# Shaping a nanobody against a winged helix-turn-helix regulator

A lone tryptophan sits at the end of a helix in the target, a winged helix-turn-helix transcriptional regulator from Micrococcaceae. With nearby leucines, alanines and polar residues, it formed the site for a designed nanobody.

Target sequence: MITVSEKTGPEQAVDGGGSVLVAGPLTVDLERYEARLDGEEILFSQKELLLLAFLMQKGGRVASSEEISAALWGHPTTTNTVQVHIKRIRKKLGDESPMGLIRTVRGAGYRLSPTLCP

Starting nanobody: EVQLVESGGGVVQPGGSLRLSCAASGFTFGLYLFYWYRQAAGIERELIASIAVFGDTKYVKSVKGRFTISRDNSENTMYLQMNSLRAEDTGLYYCATVHFLRASSRIPDHWGQGTLVTVSS

In silico complex, binder last:
Amino acid sequence: MITVSEKTGPEQAVDGGGSVLVAGPLTVDLERYEARLDGEEILFSQKELLLLAFLMQKGGRVASSEEISAALWGHPTTTNTVQVHIKRIRKKLGDESPMGLIRTVRGAGYRLSPTLCP
Amino acid sequence: EVQLVESGGGVVQPGGSLRLSCAASGFTFGLYLFYWYRQAAGIERELIASIAVFGDTKYVKSVKGRFTISRDNSENTMYLQMNSLRAEDTGLYYCATVHFLRASSRIPDHWGQGTLVTVSS
Repeated sequence: MITVSEKTGPEQAVDGGGSVLVAGPLTVDLERYEARLDGEEILFSQKELLLLAFLMQKGGRVASSEEISAALWGHPTTTNTVQVHIKRIRKKLGDESPMGLIRTVRGAGYRLSPTLCP
Repeated sequence: EVQLVESGGGVVQPGGSLRLSCAASGFTFGLYLFYWYRQAAGIERELIASIAVFGDTKYVKSVKGRFTISRDNSENTMYLQMNSLRAEDTGLYYCATVHFLRASSRIPDHWGQGTLVTVSS
């Protein structure tokens, strides 16, 4: 389960989700565009960070390339666009395996590992 | 305190142009997808244009090539440039938005009140 928590200055919970996403040792702060794994900051591009946050919000459920494309690019993209960004995220997380922290579910899409989302 | 305020509607002759604005407040603008919908009298509200978080755009056939959606994240404002207007473009135009984490539901989180566009000779 991904726990979403938010601190807002004007006491708003208007988005229904917090600005901070948590999946085990992984955290993403959407207001600060900041990610950490086991407390160590990881520098993602904006596209990488928001894609990772999308997977975290899915809570370990599979996100298809179509779902990811619709949420972030607003239209279908080639599968290569999503694959390139997933590859970049994996490299920065230090785990490039398709069976690691971000898993490829062949024919279906991507999900976070049960290690992050028990 | 989340607000979307449309402006720029009015009366214009066929072939004319209008630019609509949607000023947003109360949320982190850059984390949202934005839409323009329109509603002609007696018809269901229809999506006509969208702009994603990363700026990619999509249009329905009836407006493609004539309408341009854009966003200015530094001004928290979305726009719709409408050129070559036709009588069938007459209607109430709404901006709408959804947080990118909820975009798969395809249901906007927030709506503006609408701005009226009338194309008549």

All structures and changes in binding were computed, not measured. Residues are numbered sequentially along each chain, without an antibody numbering scheme.

The binder initially met the site through all three of its binding loops, CDR1, CDR2 and CDR3. Every mutation was in the binder, and each variant was built on and compared with the baseline, the best design up to that point.

## Serine 104 to alanine, arginine 106 to glycine

In CDR3, Ser104 grazed target Glu67, and Arg106 had no stable contact. Predicted binding was essentially unchanged, and the baseline stood. The binder shifted, with neither new residue engaging the target.

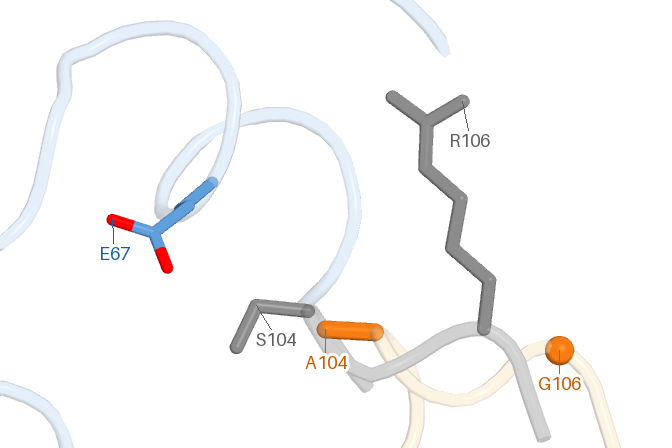
Serine 104 to alanine and arginine 106 to glycine, with old side chains gray, new ones orange and target Glu67 blue. The close-ups each come from a single predicted structure, whose polar contacts are dashed; a bond that most other predictions lack is treated as absent in the text.

## Alanine 52 to serine

Ala52 in CDR2 rested against target Trp73. Predicted affinity increased, and this variant became the baseline.

Serine kept that contact and added a hydrogen bond to the backbone of target Leu72. Binder Val53 now met target Leu50 and Leu72, although binder Asp56 lost target His75. A small hydroxyl group probably anchored the loop without crowding it.

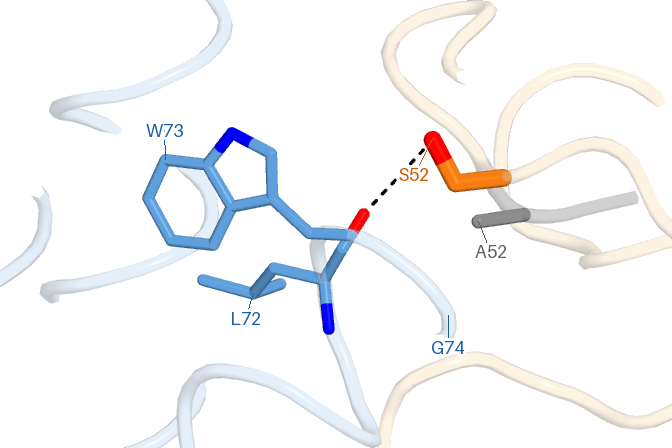
Alanine 52 to serine, with target Leu72, Trp73 and Gly74.

## Serine 52 to isoleucine, serine 104 to arginine

Binder Ser52 held its new hydrogen bond, while Ser104 lay against target Glu67. The modelled interaction became much weaker. The bond disappeared, the binder moved, and its Phe54 lost target Leu72 and Trp73. Bulky isoleucine may have displaced CDR2, though the arginine could have contributed.

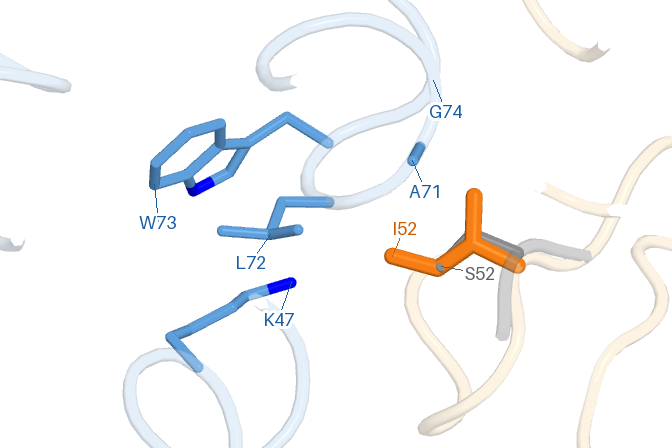
Serine 52 to isoleucine, with target Leu72 and Trp73 and the old binder overlaid on the new pose.

## Leucine 31 to phenylalanine, phenylalanine 54 to serine, aspartate 56 to tyrosine, phenylalanine 100 to threonine

Binder Leu31 touched target Leu30, and binder Asp56 touched target Trp73. Phe54 in CDR2 covered target Gln46, Lys47, Leu50, Leu72 and Trp73, while Phe100 in CDR3 spanned target Leu30, Leu50 and Leu72. By the model, this variant was far less likely to bind. It could not be placed reliably, plausibly because two central rings had gone.

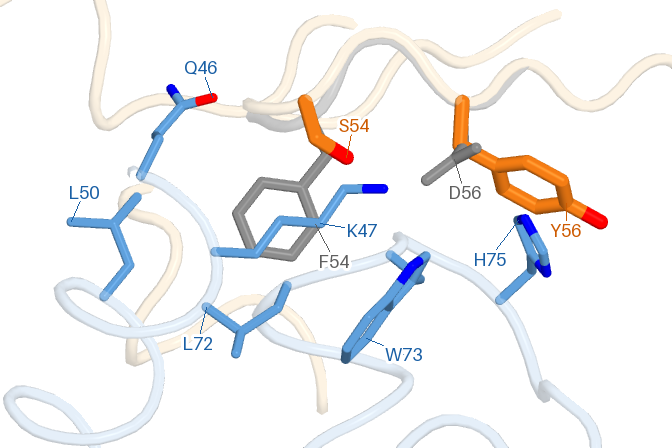
Phenylalanine 54 to serine and aspartate 56 to tyrosine, overlaid on the earlier pose, with target Lys47, Trp73 and His75.

## Arginine 102 to aspartate, aspartate 109 to serine

Neither CDR3 residue had a lasting target contact. Predicted binding improved, and both mutations entered the baseline. Binder Asp102 only brushed target Gln57 and Ser109 stayed clear, so the contacts did not explain the gain.

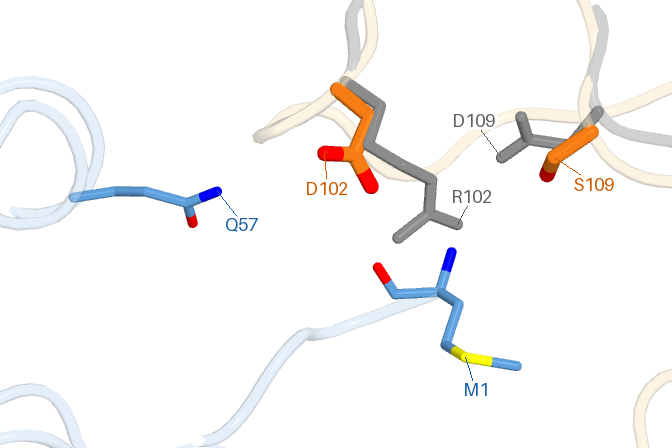
Arginine 102 to aspartate and aspartate 109 to serine, with target Met1 and Gln57.

## Threonine 28 to asparagine, leucine 31 to valine

In CDR1, Thr28 grazed target Glu31, and Leu31 lay against target Leu30 and Tyr33. The pair was predicted to be tolerated but was not kept. Asparagine hydrogen-bonded to the backbone of target Leu30 while valine lost contact with that residue, perhaps an even trade.

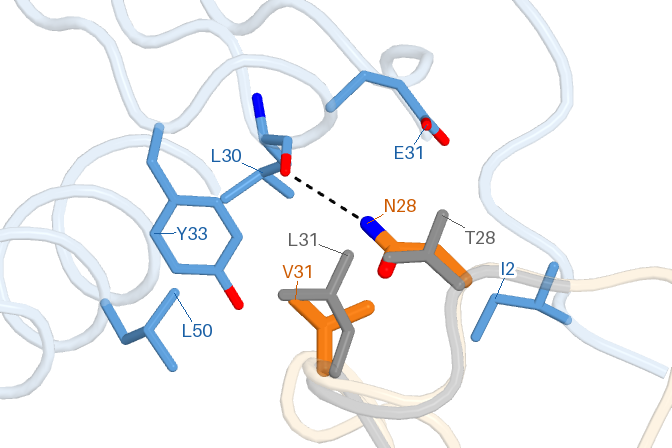
Threonine 28 to asparagine and leucine 31 to valine, with target Leu30, Glu31 and Tyr33.

## Leucine 33 to isoleucine, histidine 99 to tryptophan, leucine 101 to isoleucine, serine 104 to asparagine

Binder Leu33 skimmed the target around Ala71, and binder His99 had no steady partner. In CDR3, Leu101 touched target Phe54 and Gln57, and Ser104 now hydrogen-bonded to the backbone of target Glu67. Predicted affinity decreased sharply. Although tryptophan reached target Gln57, the hydrogen bond vanished, the binder shifted and its Phe100 left target Leu30. No single cause could be isolated.

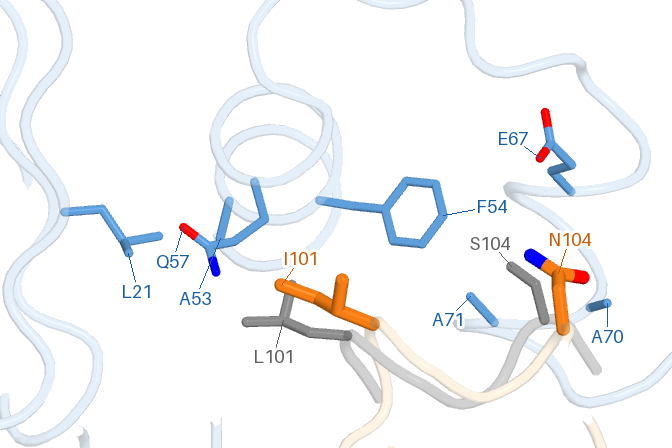
Leucine 101 to isoleucine and serine 104 to asparagine, with target Phe54, Gln57 and Glu67.

## Valine 53 to isoleucine, histidine 99 to asparagine, serine 104 to threonine, serine 109 to aspartate

Binder Val53 contacted target Leu50 and Leu72, binder Ser104 bonded to target Glu67, and the other two lacked stable contacts. The combination was predicted to be highly damaging. Isoleucine kept both leucine contacts, but threonine exchanged the hydrogen bond for contact with target Phe54, and binder Phe100 lost target Leu30. Extra bulk at 53 or 104 may have disturbed the fit.

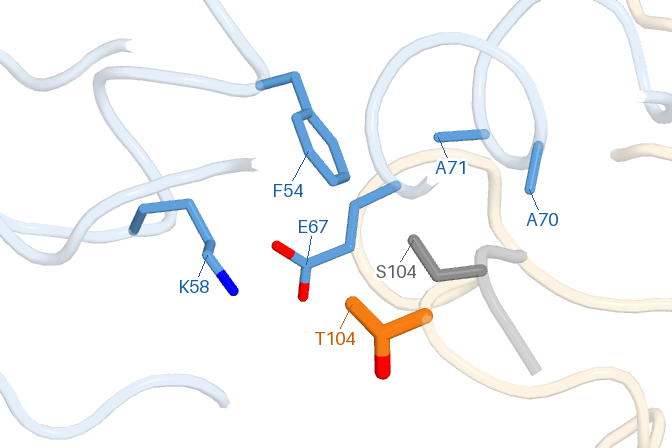
Serine 104 to threonine, with target Phe54 and Glu67.

## Valine 53 to isoleucine, phenylalanine 100 to threonine

Both binder residues touched target Leu50 and Leu72, and the ring also reached target Leu30. Predicted binding was greatly reduced. Isoleucine again retained its partners, but the binder moved and threonine met target Phe54 and Ala71 instead. It was probably too short and polar to bridge three leucines.

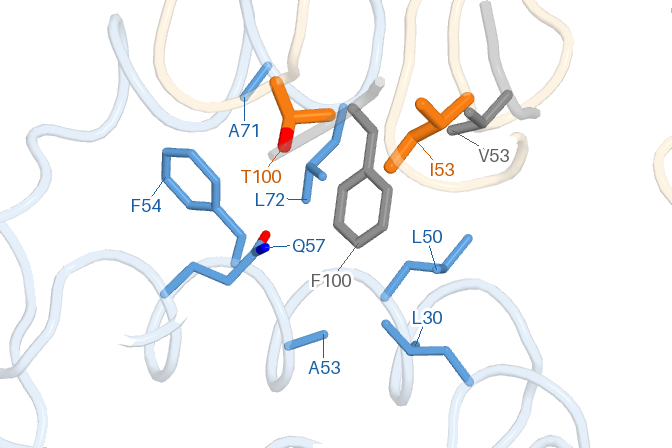
Valine 53 to isoleucine and phenylalanine 100 to threonine, with target Leu30, Leu50 and Leu72.

## Phenylalanine 54 to glutamine

The binder's Phe54 sat among target Gln46, Lys47, Leu72 and Trp73. This mutation alone made the modelled interaction far weaker. Glutamine hydrogen-bonded to target Gln46 but lost target Leu72 and Trp73, and binder Phe100 also left that leucine. A new polar bond apparently could not replace the ring's hydrophobic packing.

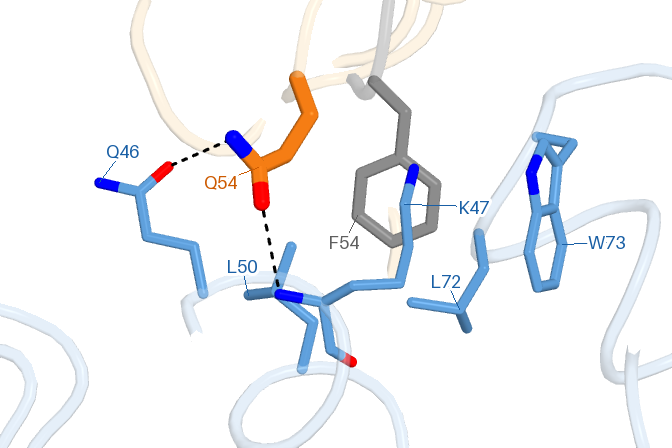
Phenylalanine 54 to glutamine, with target Gln46, Lys47, Leu72 and Trp73.

## Alanine 103 to glycine

Ala103 in CDR3 rested on target Ala71. Predicted affinity stayed about level, and the baseline was retained. Glycine only skimmed target Ala70 and Ala71, suggesting that the methyl group had contributed little.

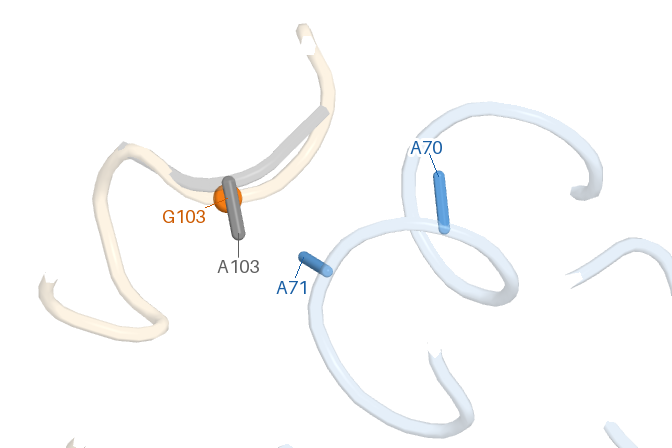
Alanine 103 to glycine, with target Ala70 and Ala71.

## Lysine 58 to glutamine, alanine 103 to glycine, serine 104 to alanine, arginine 106 to glycine

Binder Lys58, Ala103 and Ser104 contacted target His75, Ala71 and Glu67, respectively, while binder Arg106 brushed the region around target Gly74. The set was predicted to be advantageous and became the baseline.

Glutamine stayed on target His75, alanine touched target Glu67 without the hydrogen bond, and binder Leu101 gained target Ala53. Smaller side chains may have let CDR3 settle, but the three mutations there had been neutral in earlier variants, and none of the four could be credited alone.

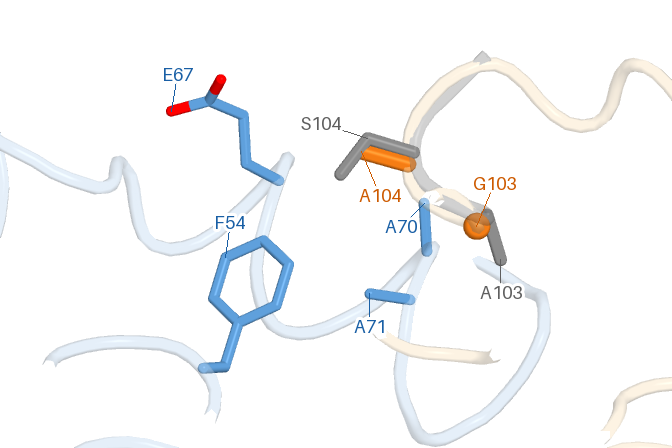
Alanine 103 to glycine and serine 104 to alanine, with target Glu67, Ala70 and Ala71.

## Glutamine 58 to asparagine, aspartate 102 to alanine, glycine 103 to alanine, alanine 104 to threonine

Binder Gln58 and Ala104 lay against target His75 and Glu67, respectively; the other two made only glancing contacts. Predicted affinity fell steeply. Threonine again reached target Phe54, the binder shifted, and its Val53 lost target Leu72. Crowding at 104 was one possible cause.

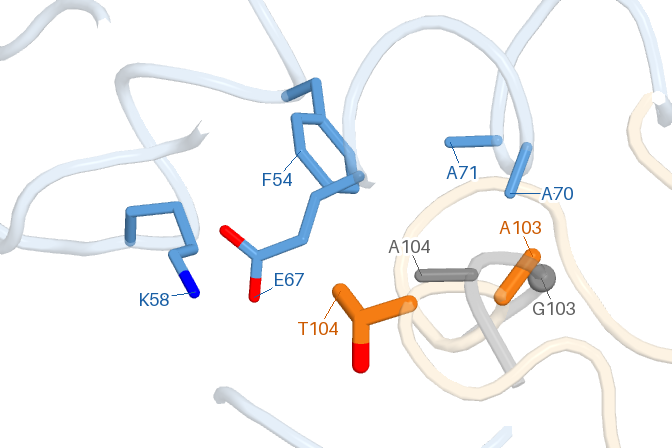
Glycine 103 to alanine and alanine 104 to threonine, with target Phe54, Glu67 and Ala71.

## Leucine 101 to histidine

Binder Leu101 nestled against target Ala53, Phe54 and Gln57. The model rated this variant much less likely to bind. The binder moved, and histidine kept only target Gln57, suggesting that a polar ring suited this largely nonpolar patch poorly.

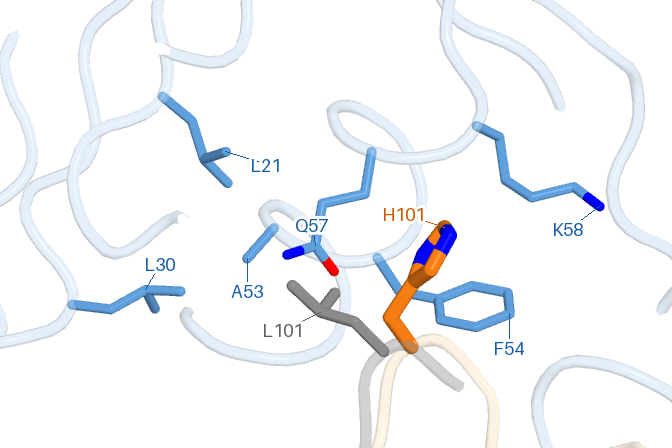
Leucine 101 to histidine, with target Ala53, Phe54 and Gln57.

## Leucine 31 to methionine, phenylalanine 54 to glutamate, phenylalanine 100 to valine, leucine 101 to methionine

Together these binder residues covered much of the hydrophobic site, including target Leu30, Leu50, Phe54, Leu72 and Trp73. Predicted binding was severely reduced, and no dependable arrangement emerged. Placing a charge at binder position 54 while shrinking position 100 probably undermined the packing.

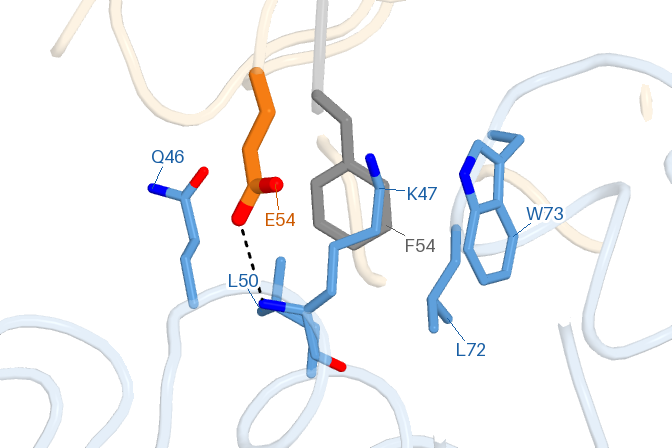
Phenylalanine 54 to glutamate, with target Lys47, Leu72 and Trp73.

## Phenylalanine 54 to isoleucine, glycine 103 to glutamate

Binder Phe54 touched target Gln46, Lys47, Leu72 and Trp73, while binder Gly103 grazed target Ala70 and Ala71. The modelled interaction weakened greatly. Isoleucine nevertheless kept most of the ring's partners, and glutamate met target Ala70. A flat ring may have mattered beyond its hydrophobicity, or the added charge may have been costly.

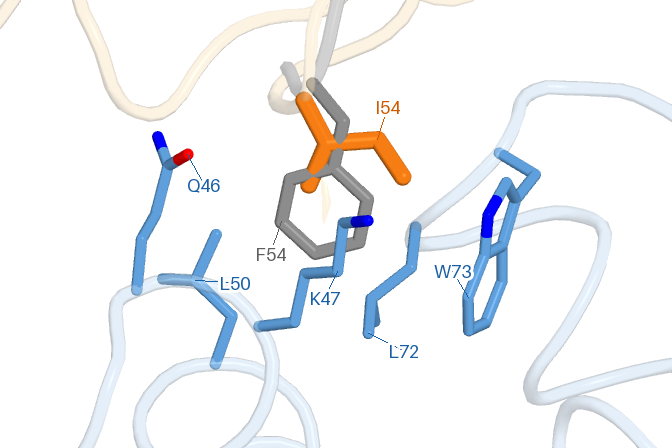
Phenylalanine 54 to isoleucine, with target Gln46, Lys47, Leu72 and Trp73.

## Serine 52 to glycine, glutamine 58 to threonine, glycine 103 to alanine, alanine 104 to serine

Binder Ser52 bonded to the backbone of target Leu72, and the others lay by target His75, Ala71 and Glu67. Predicted affinity decreased. The binder shifted, and glycine only brushed target Leu72 and Trp73. Loss of the serine's hydrogen bond was a likely contributor.

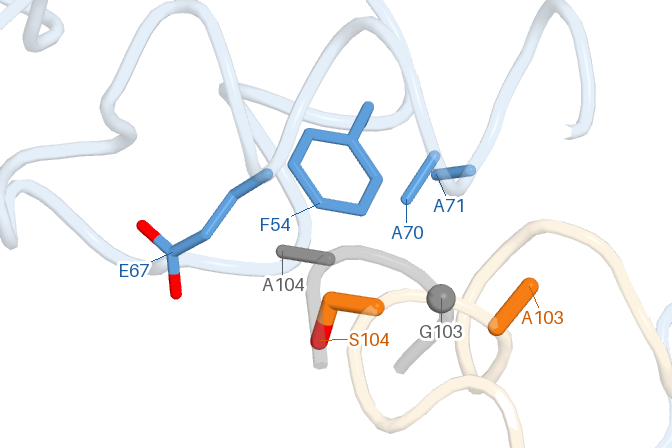
Glycine 103 to alanine and alanine 104 to serine, with target Glu67, Ala70 and Ala71.

## Glycine 26 to arginine, phenylalanine 54 to leucine, glutamine 58 to arginine, phenylalanine 100 to histidine

Binder Gly26 had no stable partner, binder Gln58 touched target His75, and the two rings flanked target Leu72. These mutations were predicted to be very damaging, leaving the binder's position uncertain. Replacing both phenylalanines was again a plausible reason.

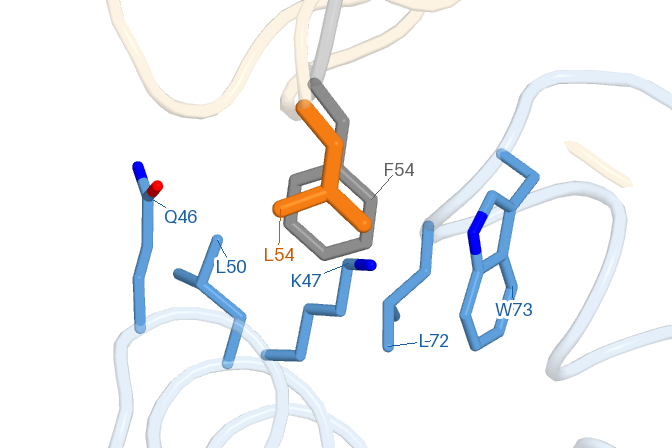
Phenylalanine 54 to leucine, with target Lys47, Leu72 and Trp73.

## Valine 53 to methionine, leucine 101 to serine

Binder Val53 met target Leu50 and Leu72, and binder Leu101 met target Ala53, Phe54 and Gln57. Binding became far less likely, by the model. Methionine kept its partners, but serine retained only target Gln57, and the shifted binder lost its Ser52 hydrogen bond. Both loops probably fitted less well.

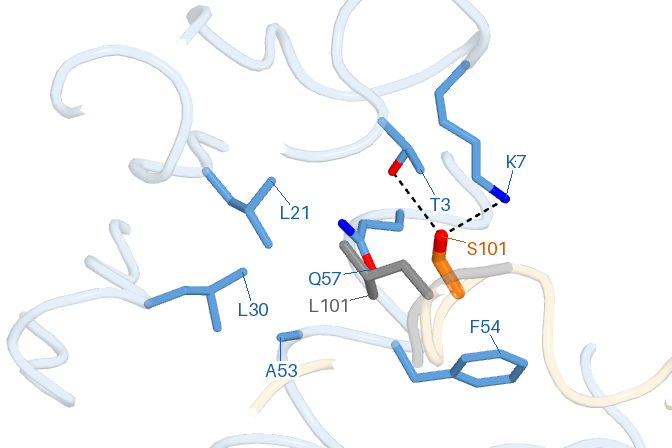
Leucine 101 to serine, with target Ala53, Phe54 and Gln57.

## The final design

The best design was the last baseline, with predicted binding far stronger than at the start. It differed from the starting nanobody by Ser52, Gln58, Asp102, Gly103, Ala104, Gly106 and Ser109.

Final nanobody: EVQLVESGGGVVQPGGSLRLSCAASGFTFGLYLFYWYRQAAGIERELIASISVFGDTQYVKSVKGRFTISRDNSENTMYLQMNSLRAEDTGLYYCATVHFLDGASGIPSHWGQGTLVTVSS

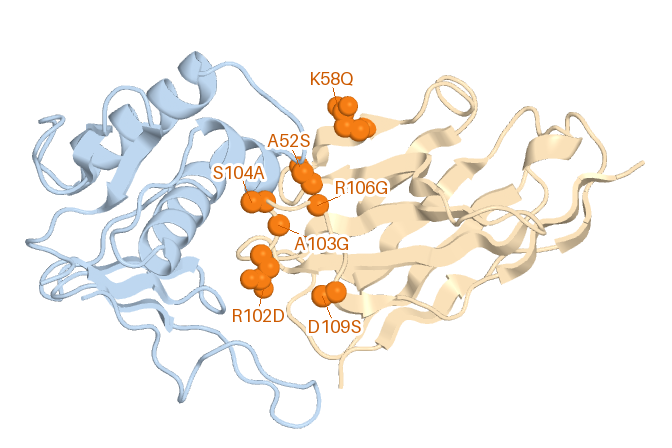
The final complex, with the target pale blue, the binder pale orange and side chains that differ from the start as orange spheres.

## What this target wants from a binder

The predictions favored three hydrophobic anchors in the binder: Phe54 against target Leu72 and Trp73, Phe100 across target Leu30, Leu50 and Leu72, and Leu101 against target Ala53 and Phe54. Single mutations supported the roles of binder positions 54 and 101, whereas position 100 was only changed alongside others.

Around these anchors, the model preferred serine at 52 to bond with the target backbone, valine at 53, and glycine or alanine at 103. Alanine or serine suited 104. Every variant with a larger residue at 53 or 104 fared far worse, though each carried other mutations too.

The predictions argued against crowding these small positions and, most clearly, against exchanging an anchor for a polar side chain, even one that gained a hydrogen bond.